Client: How does an antibody grip a patch where charged side chains sit among hydrophobic ones, on helices joined by a short loop? My target is an HTH luxR-type domain-containing protein from Paracoccaceae.

Target sequence: MTALPPNAFTAHGSMGLHVMAAMAHFGTSRLSEREAEVAQLILQGHSSKVIARMLGNSPETVKVFRKRIHTKLGLATSAELFSLFLAALCAAPHGSTDDPLIHLN

Starting Fv: VH: QVQLLESGAVLARPGTSVKISCKASGFPNPDAFIHWVKQRPGQGLEWIGGNYAFLGKTMYDPKFQGRVTITADTSTSTVFMELSSLRSEDTAVYYCARSEDDFELYWGQGTLVTVSS VL: DIQMTQSPSSLSASVGDRVTITCKASQDIINSLSWYQQKPEKAPKSLIYYTNKLVDGVPSRFSGSGSGTDYTLTISSLQPEDFATYYCLQNLERPLTFGGGTKVEIK

A model of the two together, with the target as the first chain:
Amino acid sequence: MTALPPNAFTAHGSMGLHVMAAMAHFGTSRLSEREAEVAQLILQGHSSKVIARMLGNSPETVKVFRKRIHTKLGLATSAELFSLFLAALCAAPHGSTDDPLIHLN
Amino acid sequence: QVQLLESGAVLARPGTSVKISCKASGFPNPDAFIHWVKQRPGQGLEWIGGNYAFLGKTMYDPKFQGRVTITADTSTSTVFMELSSLRSEDTAVYYCARSEDDFELYWGQGTLVTVSS
Amino acid sequence: DIQMTQSPSSLSASVGDRVTITCKASQDIINSLSWYQQKPEKAPKSLIYYTNKLVDGVPSRFSGSGSGTDYTLTISSLQPEDFATYYCLQNLERPLTFGGGTKVEIK
């Protein structure tokens, strides 16, 4: 995956604004600042190579962050990260500005 | 042949602004992170900030936030750094450096900025 | 901010000596550490990235090692052209931070 669009999400209408707000705060309650930043970029569809370029890291460092994110969020596979985001998005109140993860239990 | 070419030395007065350029040529991959690094005479290296122009991502050391603006022109493969409200401690060599995928840096030759009254 | 403590600040050695330079990070930097050589009046030159990966064209007498918070640059047999100042840089977290430098002088 080396040629994905730069930003997979755009804000249109109230649903689009809800998605963008949830994305901007995703993981901040459970992850370090850098881990949350990486998780958000993964959810936007960026490869480890592109994430490394964006953050001034190496791809190896990004792979370590992926492992830490999976551990801290209780994920067994990378596909589960997107499912977790969708679940949190559905649980978050419309217009909230917090980490959508806090609305899951 | 790969090259990062920085603009020429600048003599400036306190309170003014300076804008330095860094033009990339010869690199097979056009999209890379460009760093800016400061070195005062006889001192070590200090990271200022950087830019990943392809996705419009810019970041700064908080110490320089508000006085430094990093911009890019992708059509000319040129990155700019503007430093405002110049002080005597801003006298330094300013390097641009391009990071590759593995964080291997290629350095420009440096731009001397001298701030004097 | 991650502080990088580089030691020694200077050293003198003879041609052929084994030289080691260390950098200690204030927190785990996950091998996100690179080494640079700078000669007077010149731009820095990349030596090693990601702890131990040698930049193309850098002589094999240079090597890097370490993990966690402790990292080392080794020059196995010092040559006259190795007279320079050496810096480490962490690129795990912003702001990126350099070590204070190690000036290597040949006796």
């Amino acid at each position: 995956m080396t040629a994905l669009p730069p930003n997979a999400f755009t804000a249109h209408g109230s649903m689009g604004l809800h998605v963008m707000a949830a994305m901007a705060h995703f993981g901040t309650s459970r992850l370090s600042e850098r881990e949350a930043e990486v998780a958000q970029l993964i959810l936007q569809g960026h490869s480890s190579k592109v994430i490394a370029r964006m953050l001034g890291n190496s791809p190896e460092t990004v792979k370590v962050f992926r492992k830490r994110i999976h551990t801290k969020l209780g994920l067994a596979t990378s596909a589960e990260l997107f499912s977790l985001f969708l679940a949190a998005l559905c649980a978050a109140p419309h217009g909230s500005t917090d980490d959508p993860l806090i609305h899951l239990n | 042949q790969v090259q990062l070419l920085e603009s020429g030395a600048v003599l400036a007065r306190p309170g003014t602004s300076v804008k330095i350029s860094c033009k990339a040529s010869g690199f097979p991959n056009p999209d890379a992170f460009i760093h800016w690094v400061k070195q005062r005479p006889g001192q070590g290296l200090e990271w200022i900030g950087g830019n990943y122009a392809f996705l419009g991502k810019t970041m700064y050391d908080p110490k320089f936030q508000g006085r430094v603006t990093i911009t890019a022109d992708t059509s000319t493969s040129t990155v700019f750094m503007e430093l405002s409200s110049l002080r005597s401690e801003d006298t330094a060599v300013y390097y641009c450096a391009r990071s590759e995928d593995d964080f291997e840096l290629y350095w420009g030759q440096g731009t001397l900025v001298t701030v004097s009254s | 901010d991650i502080q990088m403590t580089q030691s020694p600040s200077s050293l003198s050695a003879s041609v052929g000596d084994r030289v080691t330079i260390t950098c200690k990070a204030s927190q785990d930097i996950i091998n996100s550490l690179s080494w640079y050589q700078q000669k007077p009046e010149k731009a820095p030159k990349s030596l090693i990235y990601y702890t131990n990966k040698l930049v193309d064209g850098v002589p094999s007498r240079f090597s890097g090692s370490g993990s966690g918070t402790d990292y080392t640059l080794t020059i196995s047999s010092l040559q006259p052209e190795d007279f320079a100042t050496y810096y480490c840089l962490q690129n795990l977290e912003r702001p990126l931070t350099f070590g204070g430098g190690t000036k290597v002088e040949i006796k």

Consultant: It has to cover nonpolar surface while leaving charges and backbone groups with partners or water. Every structure and verdict here comes from computation, with no measured affinity behind it. Numbering is sequential along each chain, and antibody residues are marked VH or VL.

Client: VL R94, in CDR-L3, forms a salt bridge with target E37 but sits near the like charge of target R34. Is VL R94→T a stronger binder than the starting design?

Consultant: No, it is predicted to be weaker, so arginine stays. The mutant has no reliable pose to inspect. Losing the salt bridge may cost more than removing the repulsion saves.

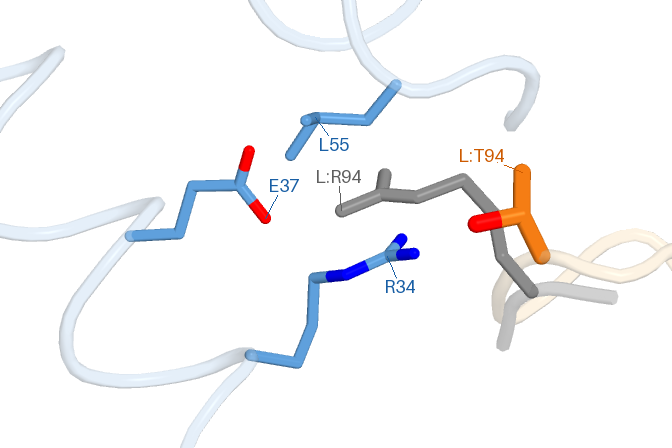
VL R94→T, with the old side chain gray, the new one orange, and target R34, E37 and L55 blue. Only one of the repeated predictions is pictured each time, with dashes for its possible hydrogen bonds; the discussion ignores those that don't recur across predictions.

Client: VH F33, in CDR-H1, only grazes target R53, M54 and G56. Is VH F33→Y beneficial, detrimental or neutral?

Consultant: Detrimental, by prediction, and it is dropped. The mutant cannot be placed with confidence, so the cause is uncertain. Perhaps the added hydroxyl finds neither room nor a partner.

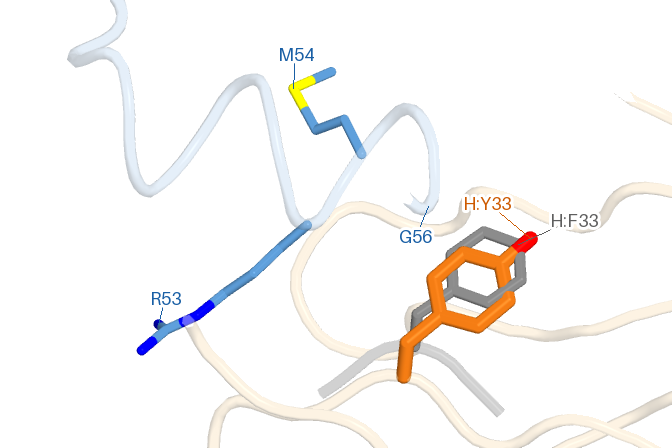
VH F33→Y beside target R53, M54 and G56.

Client: VL L92, in CDR-L3, rests against target F65, and its backbone hydrogen-bonds to target R34 and N57. Can I order VL L92→W without worrying about losing binding?

Consultant: Yes, binding is predicted to improve, and this becomes the parent sequence, the one further edits build on. Tryptophan keeps the backbone bond to target R34 and spreads across target T61, V64, F65 and R68. Its broad ring probably covers this helix face better.

Elsewhere, VH F33 and VH K57 meet target L55, and VH K57 pairs with target E37. The backbone bonds from VL positions 91 and 92 to target N57 disappear, as do the contacts of VL D28 and VL I30 with target R68.

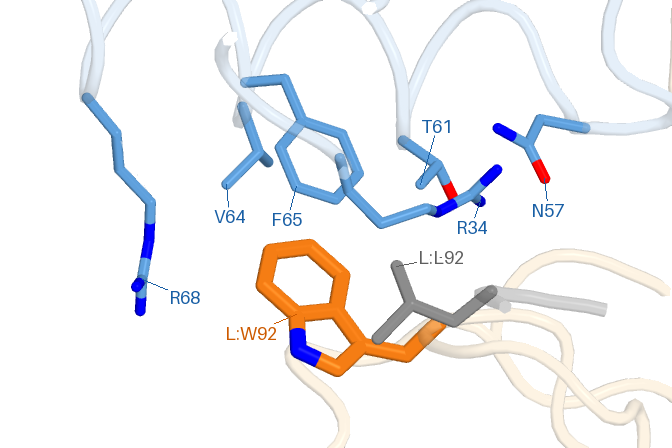
VL L92→W among target R34, N57, T61, V64, F65 and R68.

Client: VH Y52, in CDR-H2, lies against target R53 and M54. Does VH Y52→R bind more strongly than the parent sequence?

Consultant: No, predicted binding is far weaker, and tyrosine stays. No dependable pose emerges. Replacing an aromatic surface with a positive charge beside target R53 plausibly trades packing for repulsion.

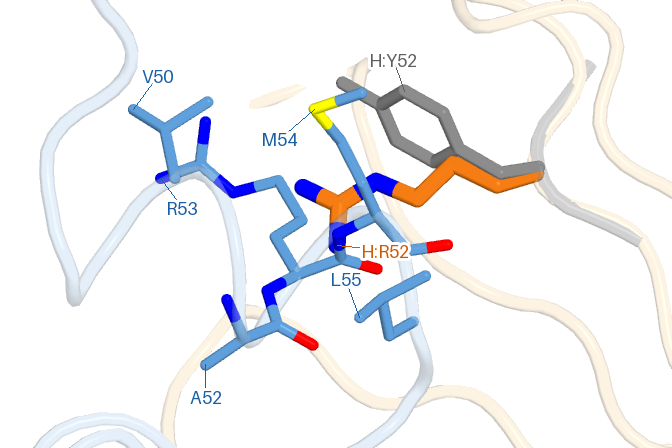
VH Y52→R, laid onto the earlier design's pose, near target A52, R53, M54 and L55.

Client: VL N91, in CDR-L3, now just brushes target R34, G56, N57, S58 and T61. Which label fits VL N91→W?

Consultant: Strongly detrimental in the prediction, so it is discarded. Its placement is unresolved, but I suspect the bulky ring cannot fit so close to the target's loop.

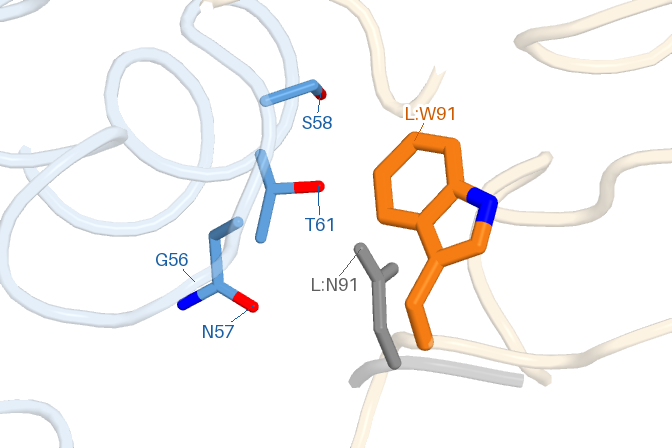
VL N91→W beside target G56, N57, S58 and T61.

Client: VH L55, in CDR-H2, packs against target M54. Can I order VH L55→S without losing binding?

Consultant: Yes, binding is expected to improve, and serine joins the parent sequence. It hardly reaches target M54, so the contacts do not explain the gain. A small polar residue may simply suit this edge of the interface.

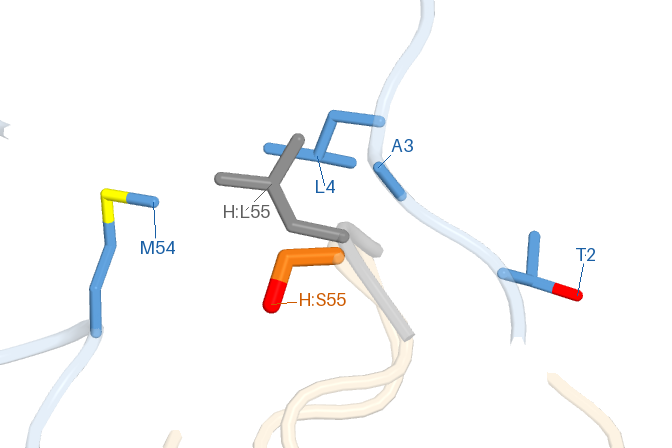
VH L55→S with target T2, A3, L4 and M54.

Client: VH G56 in CDR-H2 has no steady contact, VH D101 in CDR-H3 pairs with target K49, and VL Y50 in CDR-L2 leans on target E60. Is VH G56→Y/VH D101→N/VL Y50→N a stronger binder?

Consultant: No, it is modelled as weaker, and none of these edits is kept. VH Y56 finds no lasting partner, VH N101 only skims target P59, and VL N50 skims target S58 and E60. A like-charge approach between VH D102 and target E60 also goes. The lost salt bridge or aromatic packing could be responsible, but their effects cannot be separated.

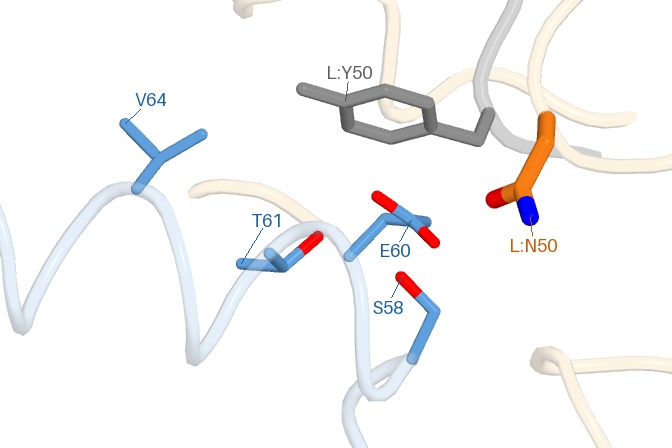
VL Y50→N near target S58, E60, T61 and V64.

Client: VH S99, in CDR-H3, scarcely reaches target G56. How would you label VH S99→N?

Consultant: Beneficial, as predicted, and it is carried forward. Asparagine settles against target G56. Glycine leaves its backbone accessible, so a slightly longer polar side chain probably fills a gap there.

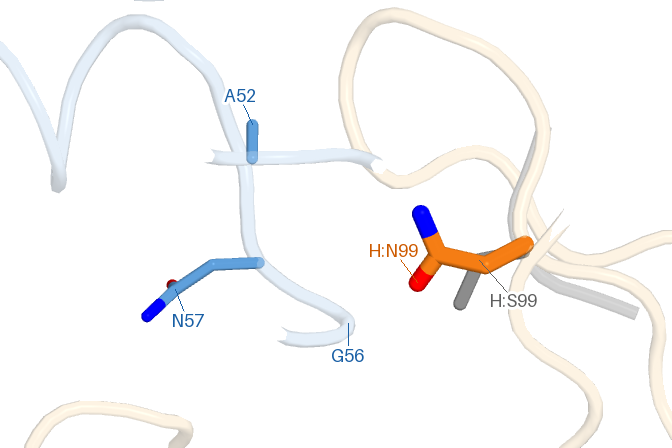
VH S99→N beside target A52, G56 and N57.

Client: VH A53, in CDR-H2, makes no consistent target contact. Is VH A53→Q safe to order?

Consultant: Yes, predicted binding holds steady, though the parent sequence keeps alanine. Glutamine also lacks a steady partner, which may explain the indifference. VH K57 and VH M59 gain packing with target L55, and VH D102 with target P59, without a net benefit.

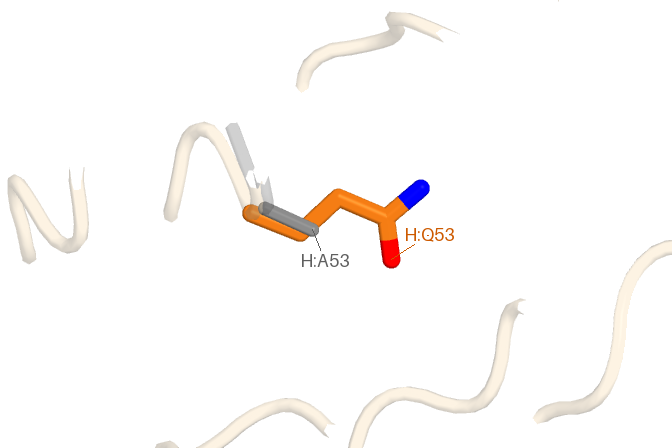
VH A53→Q, with no target residue close enough to be drawn.

Client: VL I30, in CDR-L1, touches target V64. Is VL I30→V stronger than the parent sequence?

Consultant: No, it is computed to be equivalent, and isoleucine stays. Valine still meets target V64, so the extra carbon seems dispensable.

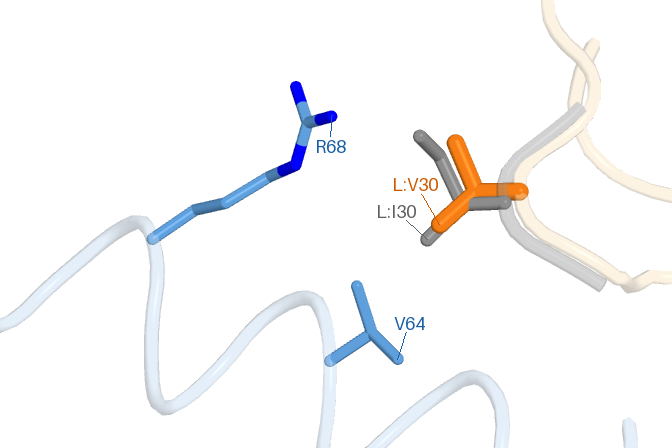
VL I30→V beside target V64 and R68.

Client: VL W92 covers target T61, V64, F65 and R68, with a backbone bond to target R34. What label goes on the reversion VL W92→L?

Consultant: Detrimental, according to the prediction, so tryptophan remains. Leucine keeps the backbone bond but packs only against target F65. That supports broad coverage of the helix as the ring's contribution.

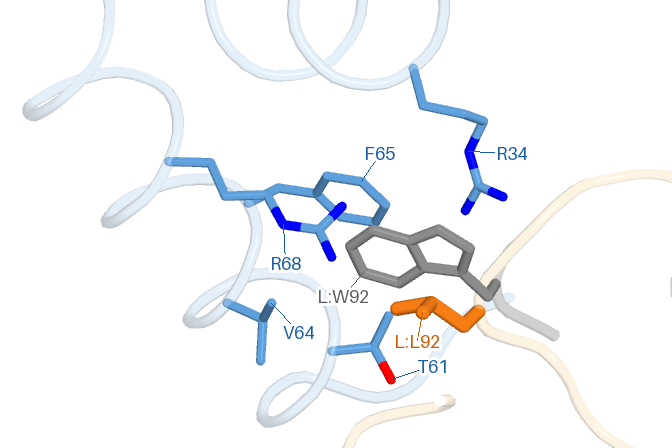
VL W92→L among target R34, T61, V64, F65 and R68.

Client: VH D31, in CDR-H1, forms a salt bridge with target R53. Can I order VH D31→E without risking binding?

Consultant: Yes, binding is expected to hold, but the edit is not adopted. Glutamate merely grazes target R53, while VH K57 gains contact with target L55. Either this salt bridge contributes little or the new packing offsets its loss.

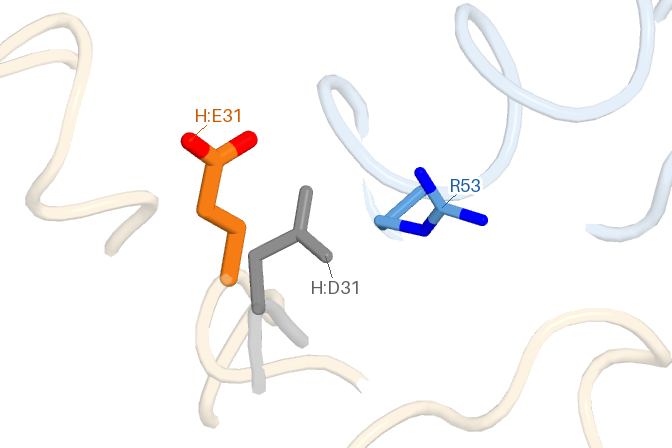
VH D31→E beside target R53.

Client: In CDR-H3, VH D101 now pairs with target K49 and R53, and VH F103 lies over target G56, N57 and S58. VL T51, in CDR-L2, has no steady contact. Is VH D101→E/VH F103→L/VL T51→A a stronger binder?

Consultant: Yes, it is predicted to be stronger and becomes the parent sequence. VH E101 packs against target K49 and P59, keeping the salt bridge to K49 only. Neither VH L103 nor VL A51 holds a target contact. VH N99 gains a hydrogen bond to the target N57 backbone, while VL N91 loses one to that residue. VH N29 meets target R53, and VH K57 meets target L55. CDR-H3 may settle better around the target's loop, but no single edit can take the credit.

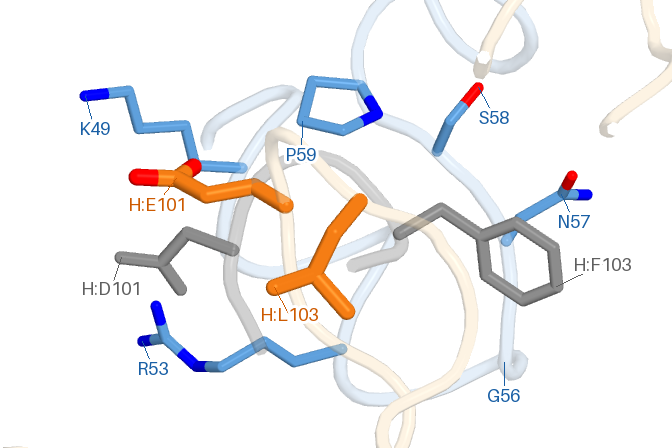
VH D101→E/VH F103→L with target K49, R53, G56, N57, S58 and P59.

Client: VH E104 in CDR-H3 brushes target S58, VL I30 touches target V64, and VL R94 lies against target R34 while pairing with target E37. Choose a label for VH E104→G/VL I30→E/VL R94→S.

Consultant: Detrimental is the prediction, so the parent sequence stands. VH G104 has no lasting contact, and VL E30 keeps target V64 while adding a salt bridge to target R68. VL S94 loses target E37 and hardly reaches R34. The backbone bond from VL W92 to target R34 goes too, along with packing by VH N29 and VH K57. Removing arginine is a plausible cause, given VL R94→T, though this mutant does not isolate it.

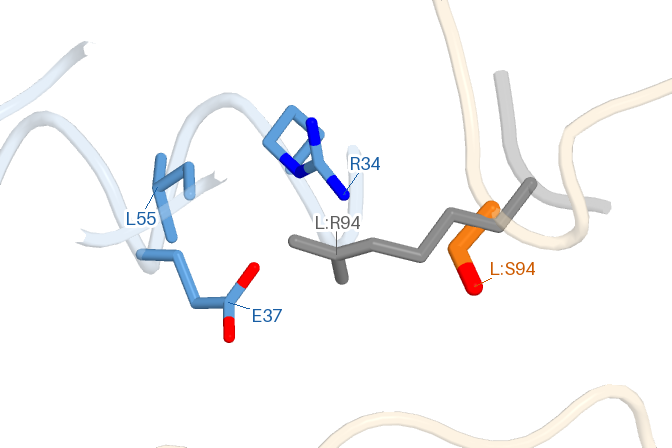
VL R94→S near target R34, E37 and L55.

Client: VH Y52 still rests on target R53 and M54. Can I order VH Y52→E without worrying?

Consultant: No, predicted binding drops sharply, and the edit is rejected. Glutamate holds no steady contact and the pose shifts, separating VH K57 from target L55 and VH E101 from target P59. Since both charges fare badly here, the position probably needs tyrosine's uncharged aromatic surface.

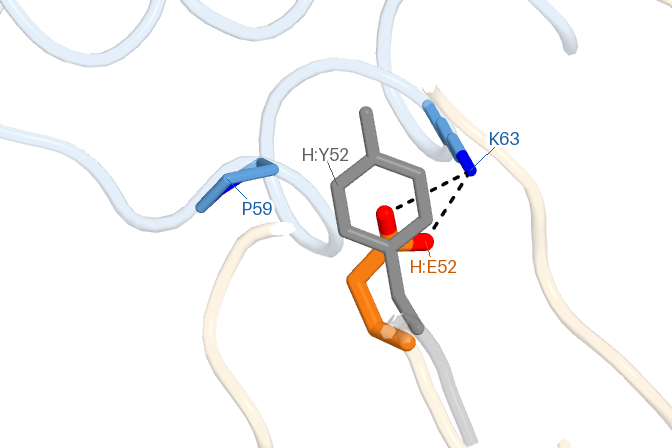
VH Y52→E, with the old binder laid onto the new pose, near target P59 and K63.

Client: In the current parent sequence, VL W92 still spans target T61, V64, F65 and R68. Is VL W92→L stronger in this background?

Consultant: No, it is again predicted to be weaker, and tryptophan stays. Leucine retains just target F65 and the backbone bond to target R34. VL I30 picks up target R68 and VL N91 picks up target N57, apparently too little to replace the ring.

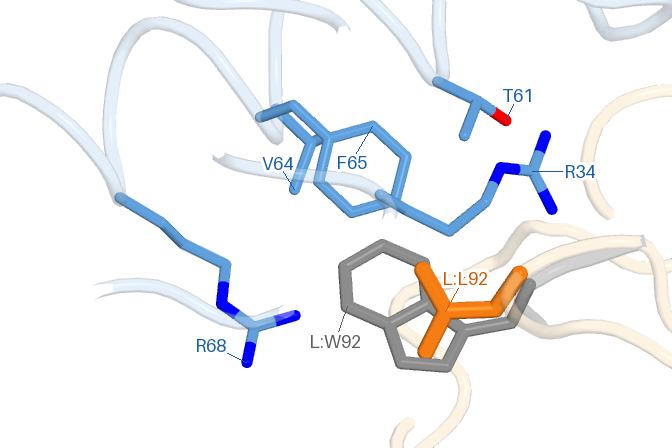
VL W92→L with target R34, T61, V64, F65 and R68.

Client: VL I30 sits against target V64. Is VL I30→L beneficial, detrimental or neutral?

Consultant: Neutral, as modelled, so it is not kept. Leucine preserves that contact, and VL N91 gains packing with target N57. Together with the valine mutant, this suggests that the exact aliphatic shape matters little.

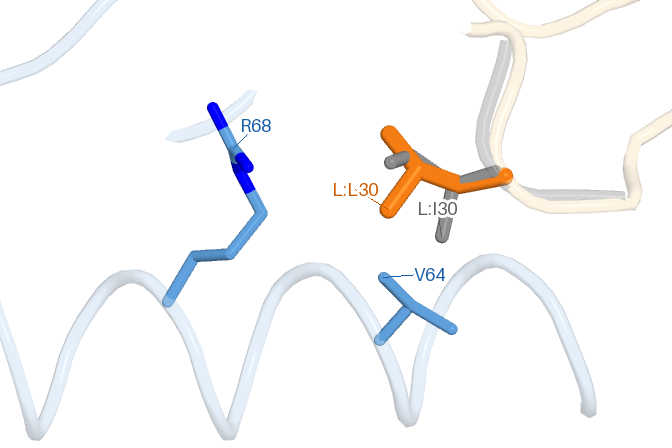
VL I30→L beside target V64 and R68.

Client: VL N91 now hydrogen-bonds to target R34 and the backbone of target G56. Can I order VL N91→G and keep binding?

Consultant: No, a large drop is predicted, so asparagine stays. Glycine loses those bonds and only brushes target N57. VH N99 also loses its hold on target G56 and N57, and VH N29 leaves target R53, despite new packing by VH F33, M59 and D102. With tryptophan also faring badly, a compact polar side chain seems to organize this region.

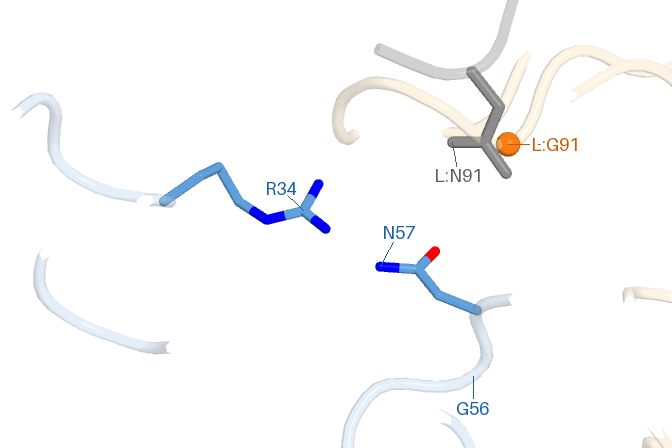
VL N91→G near target R34, G56 and N57.

Client: Which design comes out best overall?

Consultant: The one carrying VH L55→S/VH S99→N/VH D101→E/VH F103→L/VL T51→A/VL L92→W. It is predicted to bind far better than the start, with a confidently modelled interface.

Its sequence: VH: QVQLLESGAVLARPGTSVKISCKASGFPNPDAFIHWVKQRPGQGLEWIGGNYAFSGKTMYDPKFQGRVTITADTSTSTVFMELSSLRSEDTAVYYCARNEEDLELYWGQGTLVTVSS VL: DIQMTQSPSSLSASVGDRVTITCKASQDIINSLSWYQQKPEKAPKSLIYYANKLVDGVPSRFSGSGSGTDYTLTISSLQPEDFATYYCLQNWERPLTFGGGTKVEIK

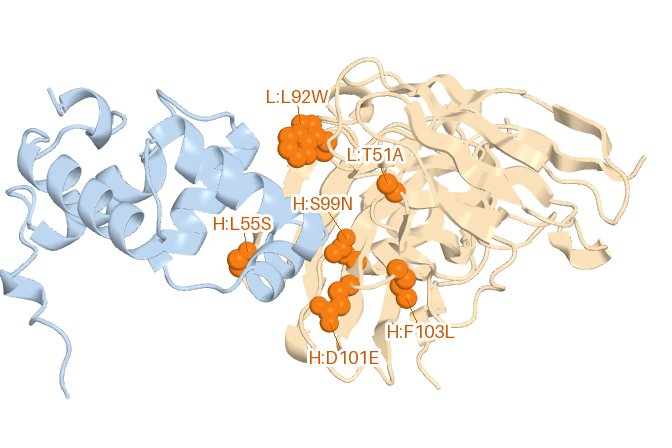
The whole final complex, with the target pale blue, the binder pale orange, and side chains that differ from the start as orange spheres.

Client: So what does this target want from a binder?

Consultant: The predictions favor aromatic surfaces against the helices: tryptophan at VL 92 over target T61, V64, F65 and R68, and tyrosine at VH 52 against target R53 and M54. For the loop between them, they favor compact amides, with VL N91 and VH N99 bonding to the backbone of target G56 and N57.

They also favor VL R94 opposite target E37. An acid at VH 101 pairs with target K49, although that position changes only alongside other edits. Serine is preferred to leucine at VH 55, while VL 30 accepts isoleucine, valine or leucine, and VH 31 accepts either acid.

The predictions argue most strongly against a charge at VH 52 and against either tryptophan or glycine at VL 91. They also advise against shrinking VL W92 to leucine, adding a hydroxyl to VH F33, or giving up VL R94 merely because a like charge sits nearby.